Engineer: What is the target?

Analyst: An anti-sigma-factor antagonist from Acidothermus, or possibly one domain of it. The site is mostly helical, with exposed hydrophobic side chains among polar ones, and adjoining loops.

Engineer: The target sequence is MTTMTADSLGSVSTTVLADGIVVRLGGSLDAASLPELRAALLTERPEGRDDVLVDASRVTEVHERALAILVAAVSWAEQTGGRLQFAAMSPALAETARYFAVHDLLPLLPGPGGRAERAALTVAGDGC

The starting design, an 80-residue minibinder, is MEKRKLRILVQDIKTKKIEIYEAEVNGNPSSPPEFKLEKISYYVLLAQYDGKAIYVGFVKDYKTLQKLVKEIYEDYIKNR

Here is the predicted structure of the unmutated complex.
Amino acid sequence: MTTMTADSLGSVSTTVLADGIVVRLGGSLDAASLPELRAALLTERPEGRDDVLVDASRVTEVHERALAILVAAVSWAEQTGGRLQFAAMSPALAETARYFAVHDLLPLLPGPGGRAERAALTVAGDGC
Amino acid sequence: MEKRKLRILVQDIKTKKIEIYEAEVNGNPSSPPEFKLEKISYYVLLAQYDGKAIYVGFVKDYKTLQKLVKEIYEDYIKNR
């Protein structure tokens, strides 16, 4: 019985939108994943500015070089007039980012929870 | 061959400072960069040649950073 499944293999998929892209990451992001990660996240785009949203909720393991690509991609997007943000991070990604002290460099998008929290604060906090 | 440029991004993890360096094949600039980063720090290095990432990694000290950048510059700009 093999221990590998489709979910354990590294995966990178890209969906192109009108004004940005969504990159979905899953499985073990290791040396085999690096070419796809670089292509998805570090390719210079003709428009010179793209918003990138990364869904990393299904990442089960991230190796050091893959983490470096994520950090570099955030910084590169900022320096080229774009923005890269995470819609979600798996616990494995978050823990590895903390271990390498780069968790502050991986921005999370304030999603539905953020809107709900803001709305709740408006109702209760505005009453203050 | 208009896209024969080397681009190097270095981010200091402690200070979050980012520096970018660009060089063209045919010698502009003719030597590798000297970064204005803290010399006791930790970095992420991205190098792109012709729009493609050719190096991405964490670099644990300034001497190693200088050595890597010099090697990349020589491989892609001077020794081609």
């Amino acid at each position: 019985m093999t221990t590998m499944t489709a979910d354990s293999l590294g995966s990178v998929s890209t969906t192109v939108l009108a004004d940005g892209i969504v990159v979905r990451l899953g499985g073990s992001l290791d040396a085999a994943s690096l070419p796809e990660l670089r292509a998805a996240l570090l390719t210079e785009r003709p428009e010179g500015r793209d918003d990138v949203l990364v869904d990393a909720s299904r990442v089960t393991e991230v190796h050091e070089r893959a983490l470096a690509i994520l950090v570099a991609a955030v910084s590169w997007a900022e320096q080229t007039g774009g923005r890269l943000q995470f819609a979600a991070m798996s616990p494995a990604l978050a823990e590895t980012a903390r271990y390498f002290a780069v968790h502050d460099l991986l921005p999370l998008l304030p999603g539905p929870g953020g809107r709900a929290e803001r709305a709740a604060l408006t109702v209760a906090g505005d009453g203050c | 061959m208009e896209k024969r440029k080397l681009r190097i991004l270095v981010q200091d993890i402690k200070t979050k400072k980012i520096e970018i360096y660009e060089a063209e094949v045919n010698g502009n600039p003719s030597s590798p960069p000297e970064f204005k980063l803290e010399k006791i720090s930790y970095y992420v290095l991205l190098a792109q040649y012709d729009g493609k990432a050719i190096y991405v990694g964490f670099v644990k000290d300034y001497k190693t950073l200088q050595k890597l950048v010099k090697e990349i510059y020589e491989d892609y700009i001077k020794n081609r």

How do they meet?

Analyst: The binder lays four strands across a target surface that includes Leu42, Ala68, Ala72, Trp76 and Phe100. All structures and outcomes here are computed predictions of the interface, not measurements. Each variant is compared with the template, the best design so far.

Engineer: How does Gly57Glu affect recognition of the target?

Analyst: Predicted recognition improves, making this the template. Gly57, on the binder's fourth strand, only grazes the target's Arg65 and Ala68. Glutamate forms a salt bridge with Arg65, which likely explains the gain.

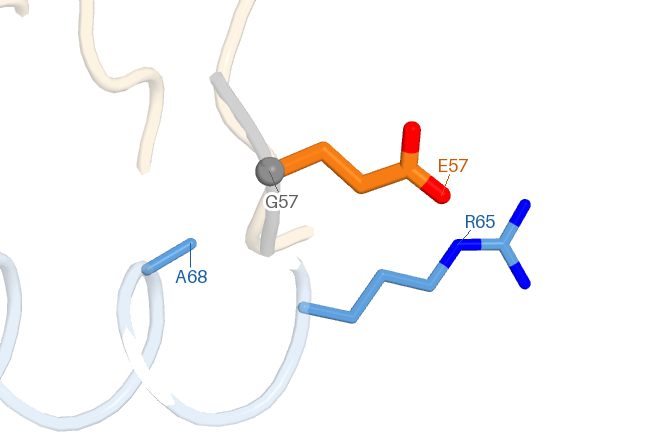
Gly57Glu beside target Arg65 and Ala68, with the old side chain gray, the new one orange and target residues blue. Throughout, dashed lines are the polar contacts of just the one model drawn; the text follows the consensus of the predictions, so the two can differ.

Engineer: Would Phe58Leu make the binder better?

Analyst: Probably not; it looks far worse. On the same strand, Phe58 rests against the target's Glu64, Leu67, Ala68, Val71 and Val102. Leucine picks up Phe100 but loses both valines, suggesting that this patch needs the broad aromatic ring.

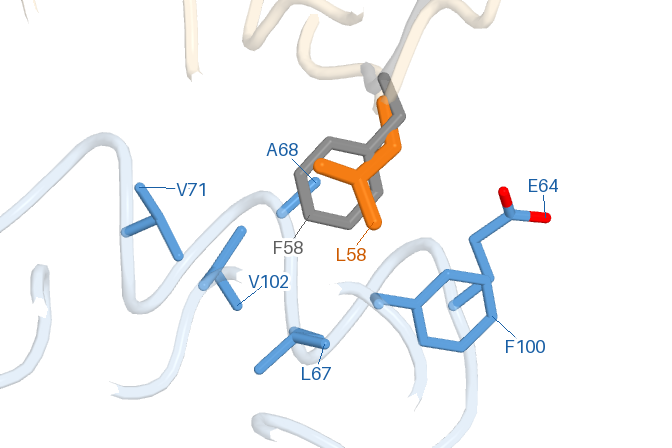
Phe58Leu with target Leu67, Val71, Phe100 and Val102.

Engineer: Does Leu46Thr weaken predicted binding?

Analyst: Yes, it is modelled as weaker. From the third strand, Leu46 spans the target's Leu42, Ala72 and Trp76. Shorter, more polar threonine no longer reaches Leu42, probably leaving that greasy surface less well covered.

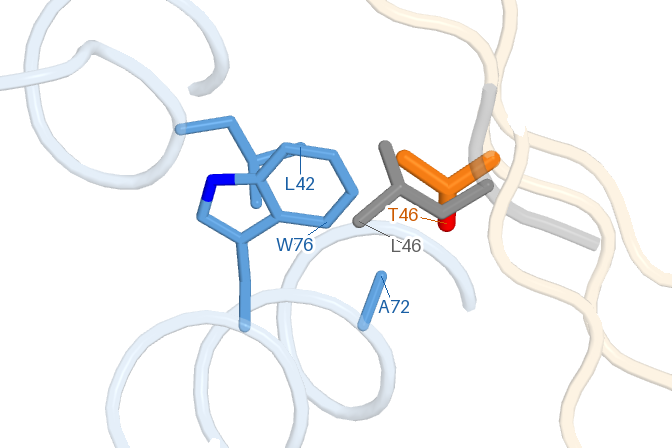
Leu46Thr with target Leu42, Ala72 and Trp76.

Engineer: What does Phe58Glu do to recognition?

Analyst: Predicted recognition suffers greatly, and no reliable bound arrangement emerges. Replacing the ring with a carboxylate would put negative charge into a hydrophobic patch and near the target's Glu64, both plausible penalties.

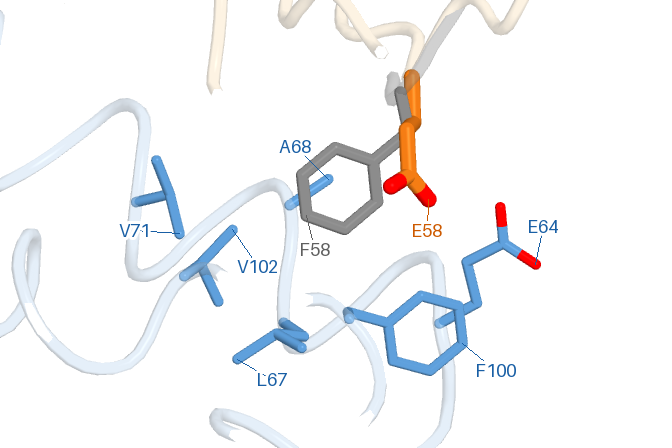
Phe58Glu laid onto the earlier design's pose, with target Glu64, Leu67 and Val102.

Engineer: Would Met1Ser/Gln48Arg/Glu57Gly be an improvement?

Analyst: Probably, yes, and it becomes the template. Gln48, on the third strand, lies against the target's Trp76. Arginine keeps that contact, hydrogen-bonds to the target's Leu42 backbone and forms a salt bridge with its Glu44. Position 1 stays clear of the target, and restoring Gly57 gives up the Arg65 bridge. Arg48 is the likeliest contributor, though this variant doesn't isolate it.

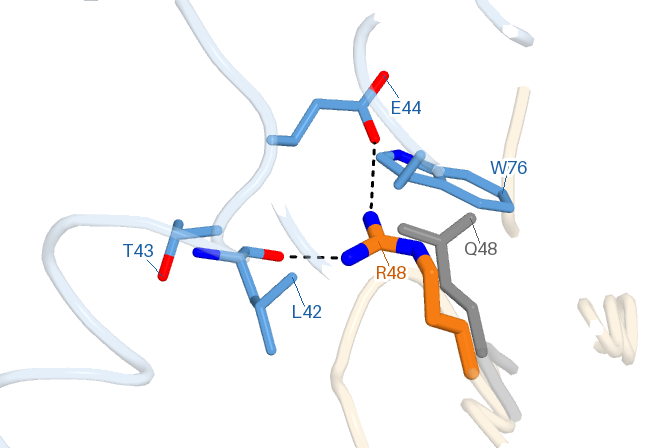
Gln48Arg with target Leu42, Glu44 and Trp76.

Engineer: Is Ala53Gly expected to weaken binding?

Analyst: Yes, greatly, with no trustworthy pose predicted. Ala53, on the fourth strand, sets its methyl group against the target's Leu42. Glycine removes that group and may also loosen the strand.

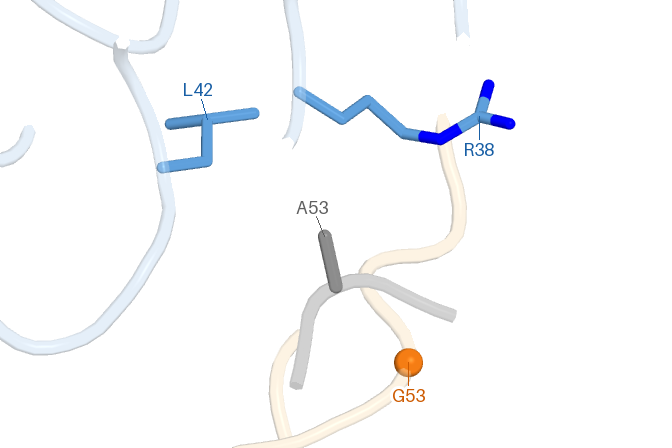
Ala53Gly laid onto the earlier design's pose, with target Arg38 and Leu42.

Engineer: How does Ala53Gly/Ile54Val/Gly57Glu affect recognition?

Analyst: Predicted recognition suffers badly. Val54 gains a contact with the target's Arg38 and Glu57 bridges to Arg65, but position 53 lets go of Leu42. Given its effect alone, Ala53Gly could account for the drop.

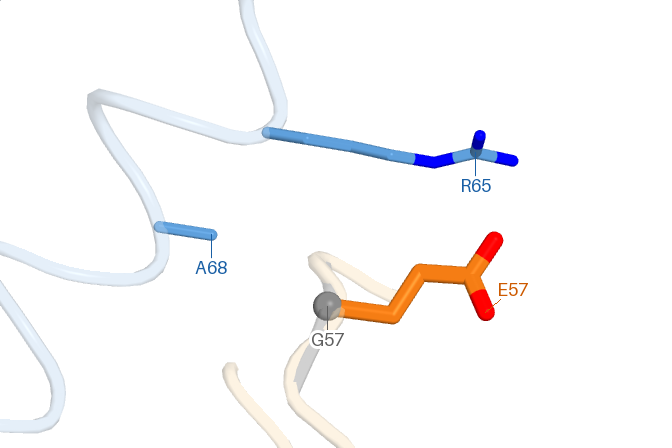
Gly57Glu with target Arg65 and Ala68.

Engineer: Would Ile13Phe/Ile18Ser/Phe58Met make the binder better?

Analyst: Probably not; it looks far worse and cannot be placed with confidence. In the template, the loop residue Ile13 touches the target's Val102 and Leu105, while second-strand Ile18 covers Ser75 and Gln79. Both change shape and Phe58 loses its ring, so the causes can't be separated.

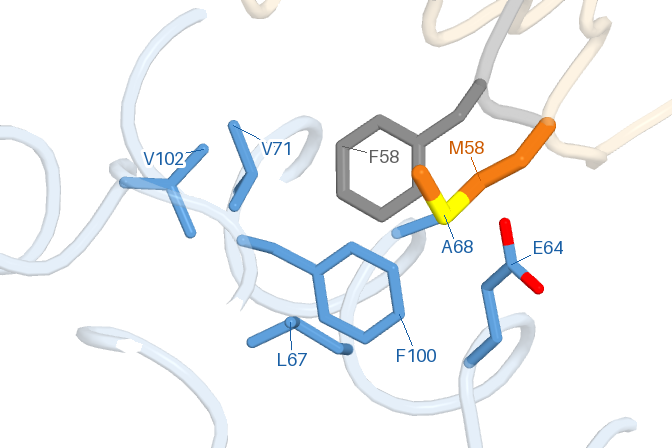
Phe58Met with target Leu67, Phe100 and Val102.

Engineer: Does Gln11Asn weaken predicted binding?

Analyst: Yes, it comes out much weaker. Gln11, on the first strand, hydrogen-bonds to the target's Ser75 and leans on Leu105. Asparagine, a carbon shorter, keeps the bond but loses Leu105, so reach appears to matter alongside polarity.

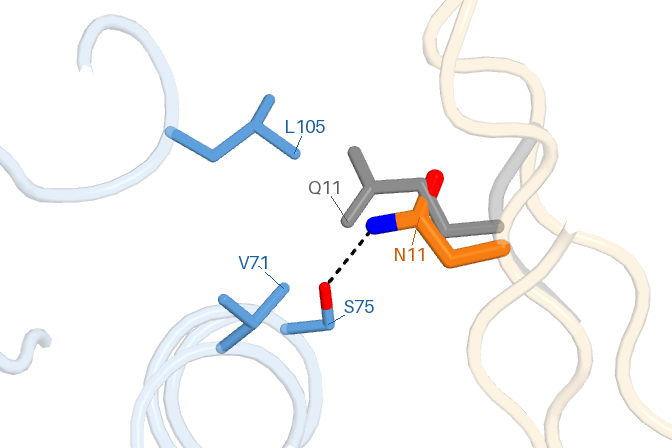
Gln11Asn with target Ser75 and Leu105.

Engineer: What does Ile13Tyr/Val44Ile/Lys60Asn do to recognition?

Analyst: Predicted recognition falls sharply, leaving no dependable pose. The template's Val44 sits on the target's Val71 and Ala72, and its Lys60 just brushes Glu64. Tyrosine might crowd Ile13's spot by the target's Val102 and Leu105, but no substitution is isolated here.

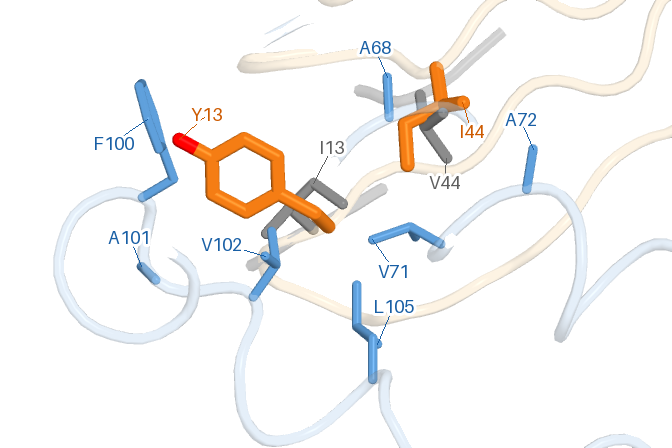
Ile13Tyr and Val44Ile with target Val71, Ala72, Val102 and Leu105.

Engineer: Would Tyr42Arg be an improvement?

Analyst: Probably, yes, and it is carried forward as the template. Tyr42, in a binder loop, lies against the target's Phe100. Arginine instead hydrogen-bonds to that residue's backbone. A long, flexible donor seems to suit this edge of the site better than the ring does.

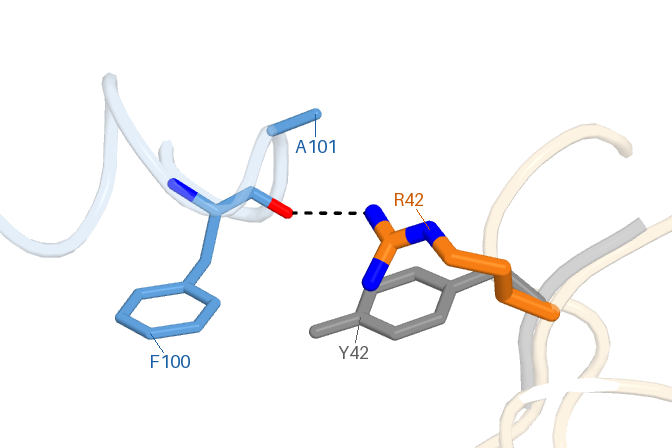
Tyr42Arg with target Phe100 and Ala101.

Engineer: Is Arg48Met expected to weaken binding?

Analyst: No, predicted binding is about unchanged, so Arg48 stays. In this template, arginine bonds to the target's Leu42 backbone and touches Trp76, without the Glu44 bridge. Methionine trades the bond for packing on Leu42, and an unfavorable approach between binder Glu2 and target Glu44 disappears. Positive charge seems dispensable here.

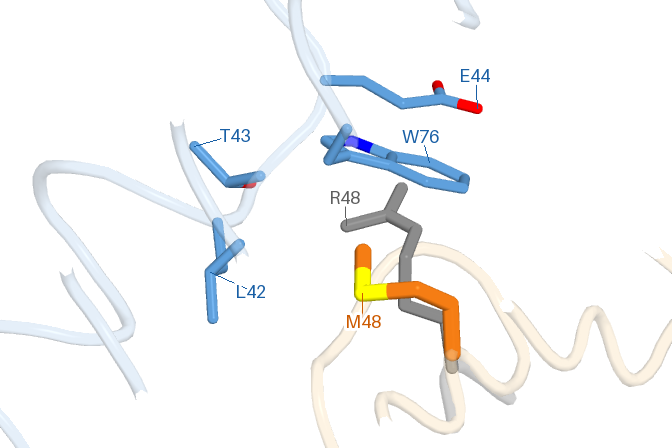
Arg48Met with target Leu42, Glu44 and Trp76.

Engineer: How does Ala53Gly affect recognition with Arg42 in place?

Analyst: Predicted recognition again suffers greatly, with no convincing pose. The binder's new hydrogen bond apparently cannot make up for losing the methyl against the target's Leu42, or for a more flexible strand.

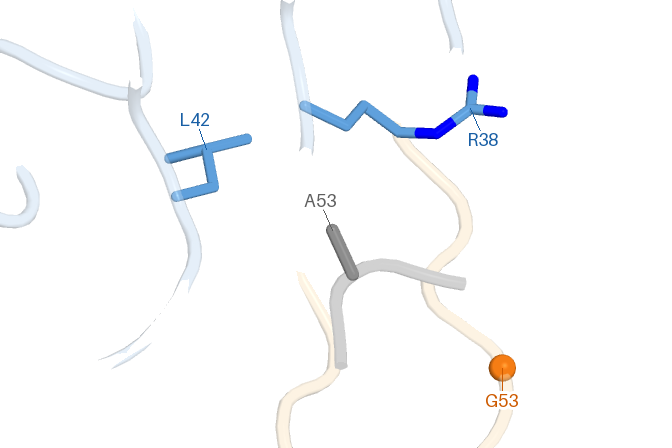
Ala53Gly laid onto the earlier design's pose, with target Arg38 and Leu42.

Engineer: Would Leu9Phe/Val44Thr/Arg48Tyr make the binder better?

Analyst: Probably not; it looks far worse. On the first strand, Phe9 keeps leucine's contacts with the target's Trp76 and Gln79 but loses Ser75. Thr44 loses the target's Val71, while Tyr48 retains the backbone bond and Trp76 contact. Poorer packing at 9 and 44 is a plausible but unproven cause.

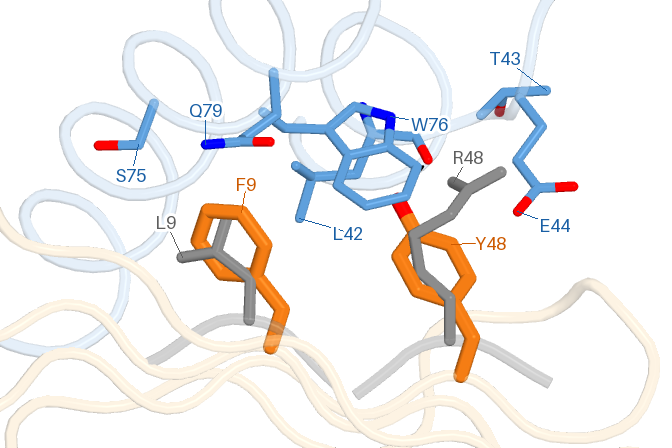
Arg48Tyr and Leu9Phe with target Leu42, Ser75, Trp76 and Gln79.

Engineer: Does Ser30Asn/Val56Ala/Phe58Ile weaken predicted binding?

Analyst: Yes, markedly. Position 30 stays off the interface. On the fourth strand, Ala56 keeps the target's Ile69 but loses Ala68 and a backbone hydrogen bond to Arg65, while Ile58 loses Leu67 and Val102. Both smaller side chains may contribute by thinning the hydrophobic contact.

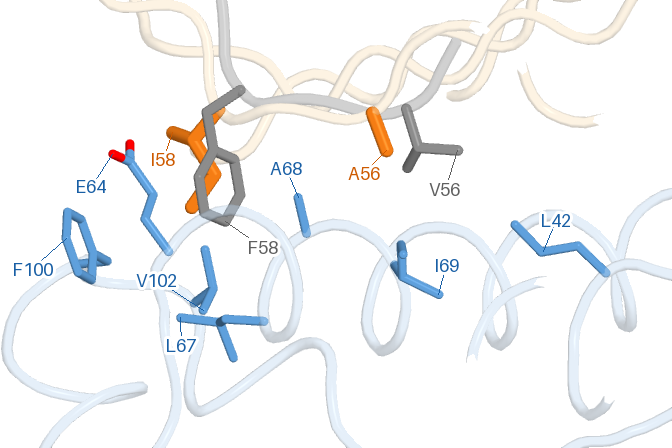
Phe58Ile and Val56Ala with target Leu67, Ala68, Ile69 and Val102.

Engineer: What does Ile18Tyr/Arg48His/Ala53Gly do to recognition?

Analyst: Predicted recognition is far poorer, and the pose is uncertain. Tyrosine adds bulk where Ile18 meets the target's Ser75 and Gln79, and histidine shortens position 48. Ala53Gly has this effect alone, so we learn little about the others.

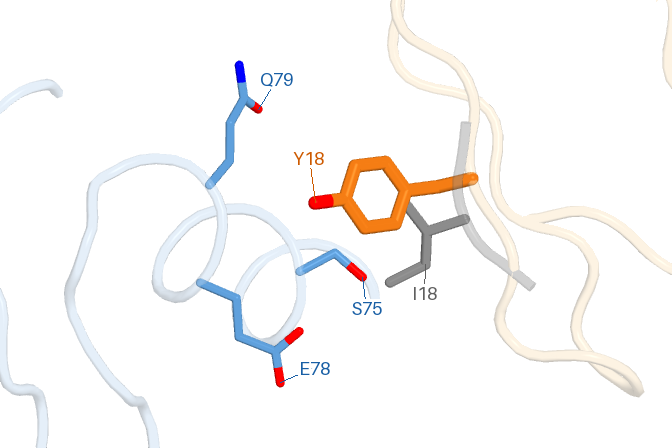
Ile18Tyr with target Ser75, Glu78 and Gln79.

Engineer: Would Gln11Ser/Arg42Ile/Arg48His be an improvement?

Analyst: Probably not; it looks much worse. Ser11 still bonds to the target's Ser75 but misses Leu105, as asparagine does. Ile42 loses the bond to Phe100, and the binder's Ile18 comes away from Ser75 and Gln79. His48 preserves arginine's contacts, which points toward the other substitutions without settling it.

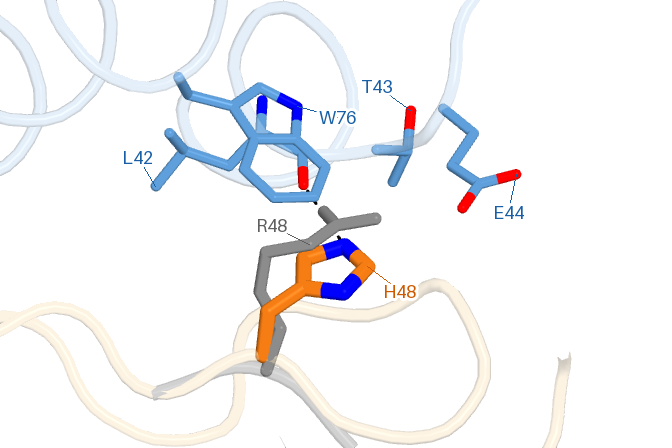
Arg48His with target Leu42, Glu44 and Trp76.

Engineer: Is Arg7Ala expected to weaken binding?

Analyst: No, predicted binding is essentially unchanged, and the template stands. Both residues touch the target's Trp76 from the first strand, so arginine's length and charge appear to add little.

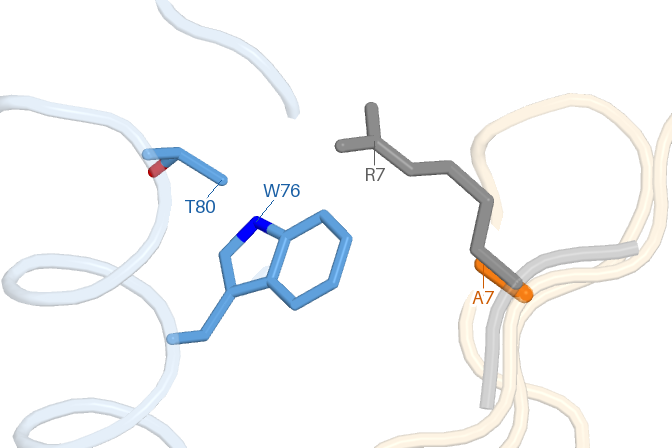
Arg7Ala with target Trp76 and Thr80.

Engineer: How does Val44Leu affect recognition?

Analyst: Predicted recognition looks about the same, so Val44 stays. From the third strand, leucine keeps the target's Val71 and Ala72 and adds Ala68, but the binder's Ile13 slips off Leu105. The gain and loss may cancel.

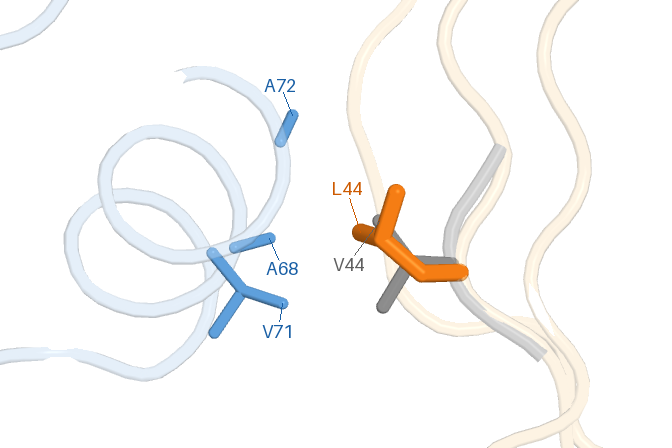
Val44Leu with target Ala68, Val71 and Ala72.

Engineer: Which design is best overall?

Analyst: The one carrying Met1Ser/Tyr42Arg/Gln48Arg, predicted to be far better than the start, with a confidently modelled interface. Its sequence is SEKRKLRILVQDIKTKKIEIYEAEVNGNPSSPPEFKLEKISRYVLLARYDGKAIYVGFVKDYKTLQKLVKEIYEDYIKNR

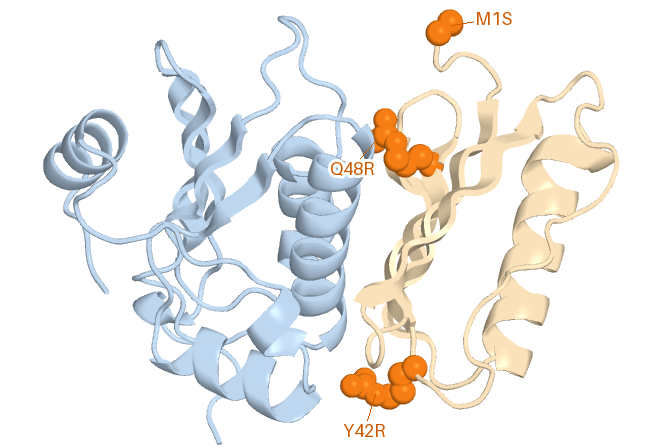
The final complex, with the target pale blue, the binder pale orange and side chains that differ from the start as orange spheres.

Engineer: What does this target want from a binder?

Analyst: The predictions favor a closely fitted hydrophobic strand face. That means an aromatic ring at binder position 58 over the target's Leu67, Phe100 and Val102, leucine at 46 reaching the target's Leu42 and Trp76, and alanine at 53 against that same Leu42. Leu9, Ile13, Ile18 and Val56 complete the packing, though the evidence for them comes only from combined substitutions.

Polar side chains are favored where they have enough reach: glutamine at 11 to span the target's Ser75 and Leu105, and arginine at 42 to bond to the Phe100 backbone. Position 48 accepts arginine or methionine, 44 accepts valine or leucine, and 7 tolerates alanine. Glutamate at 57 helps the starting design, although the best design does without it.

The predictions argue against glycine at 53, shorter side chains at 11 or 46, and a smaller or charged replacement for Phe58. Added polar contacts seem to pay off only while the underlying packing stays intact.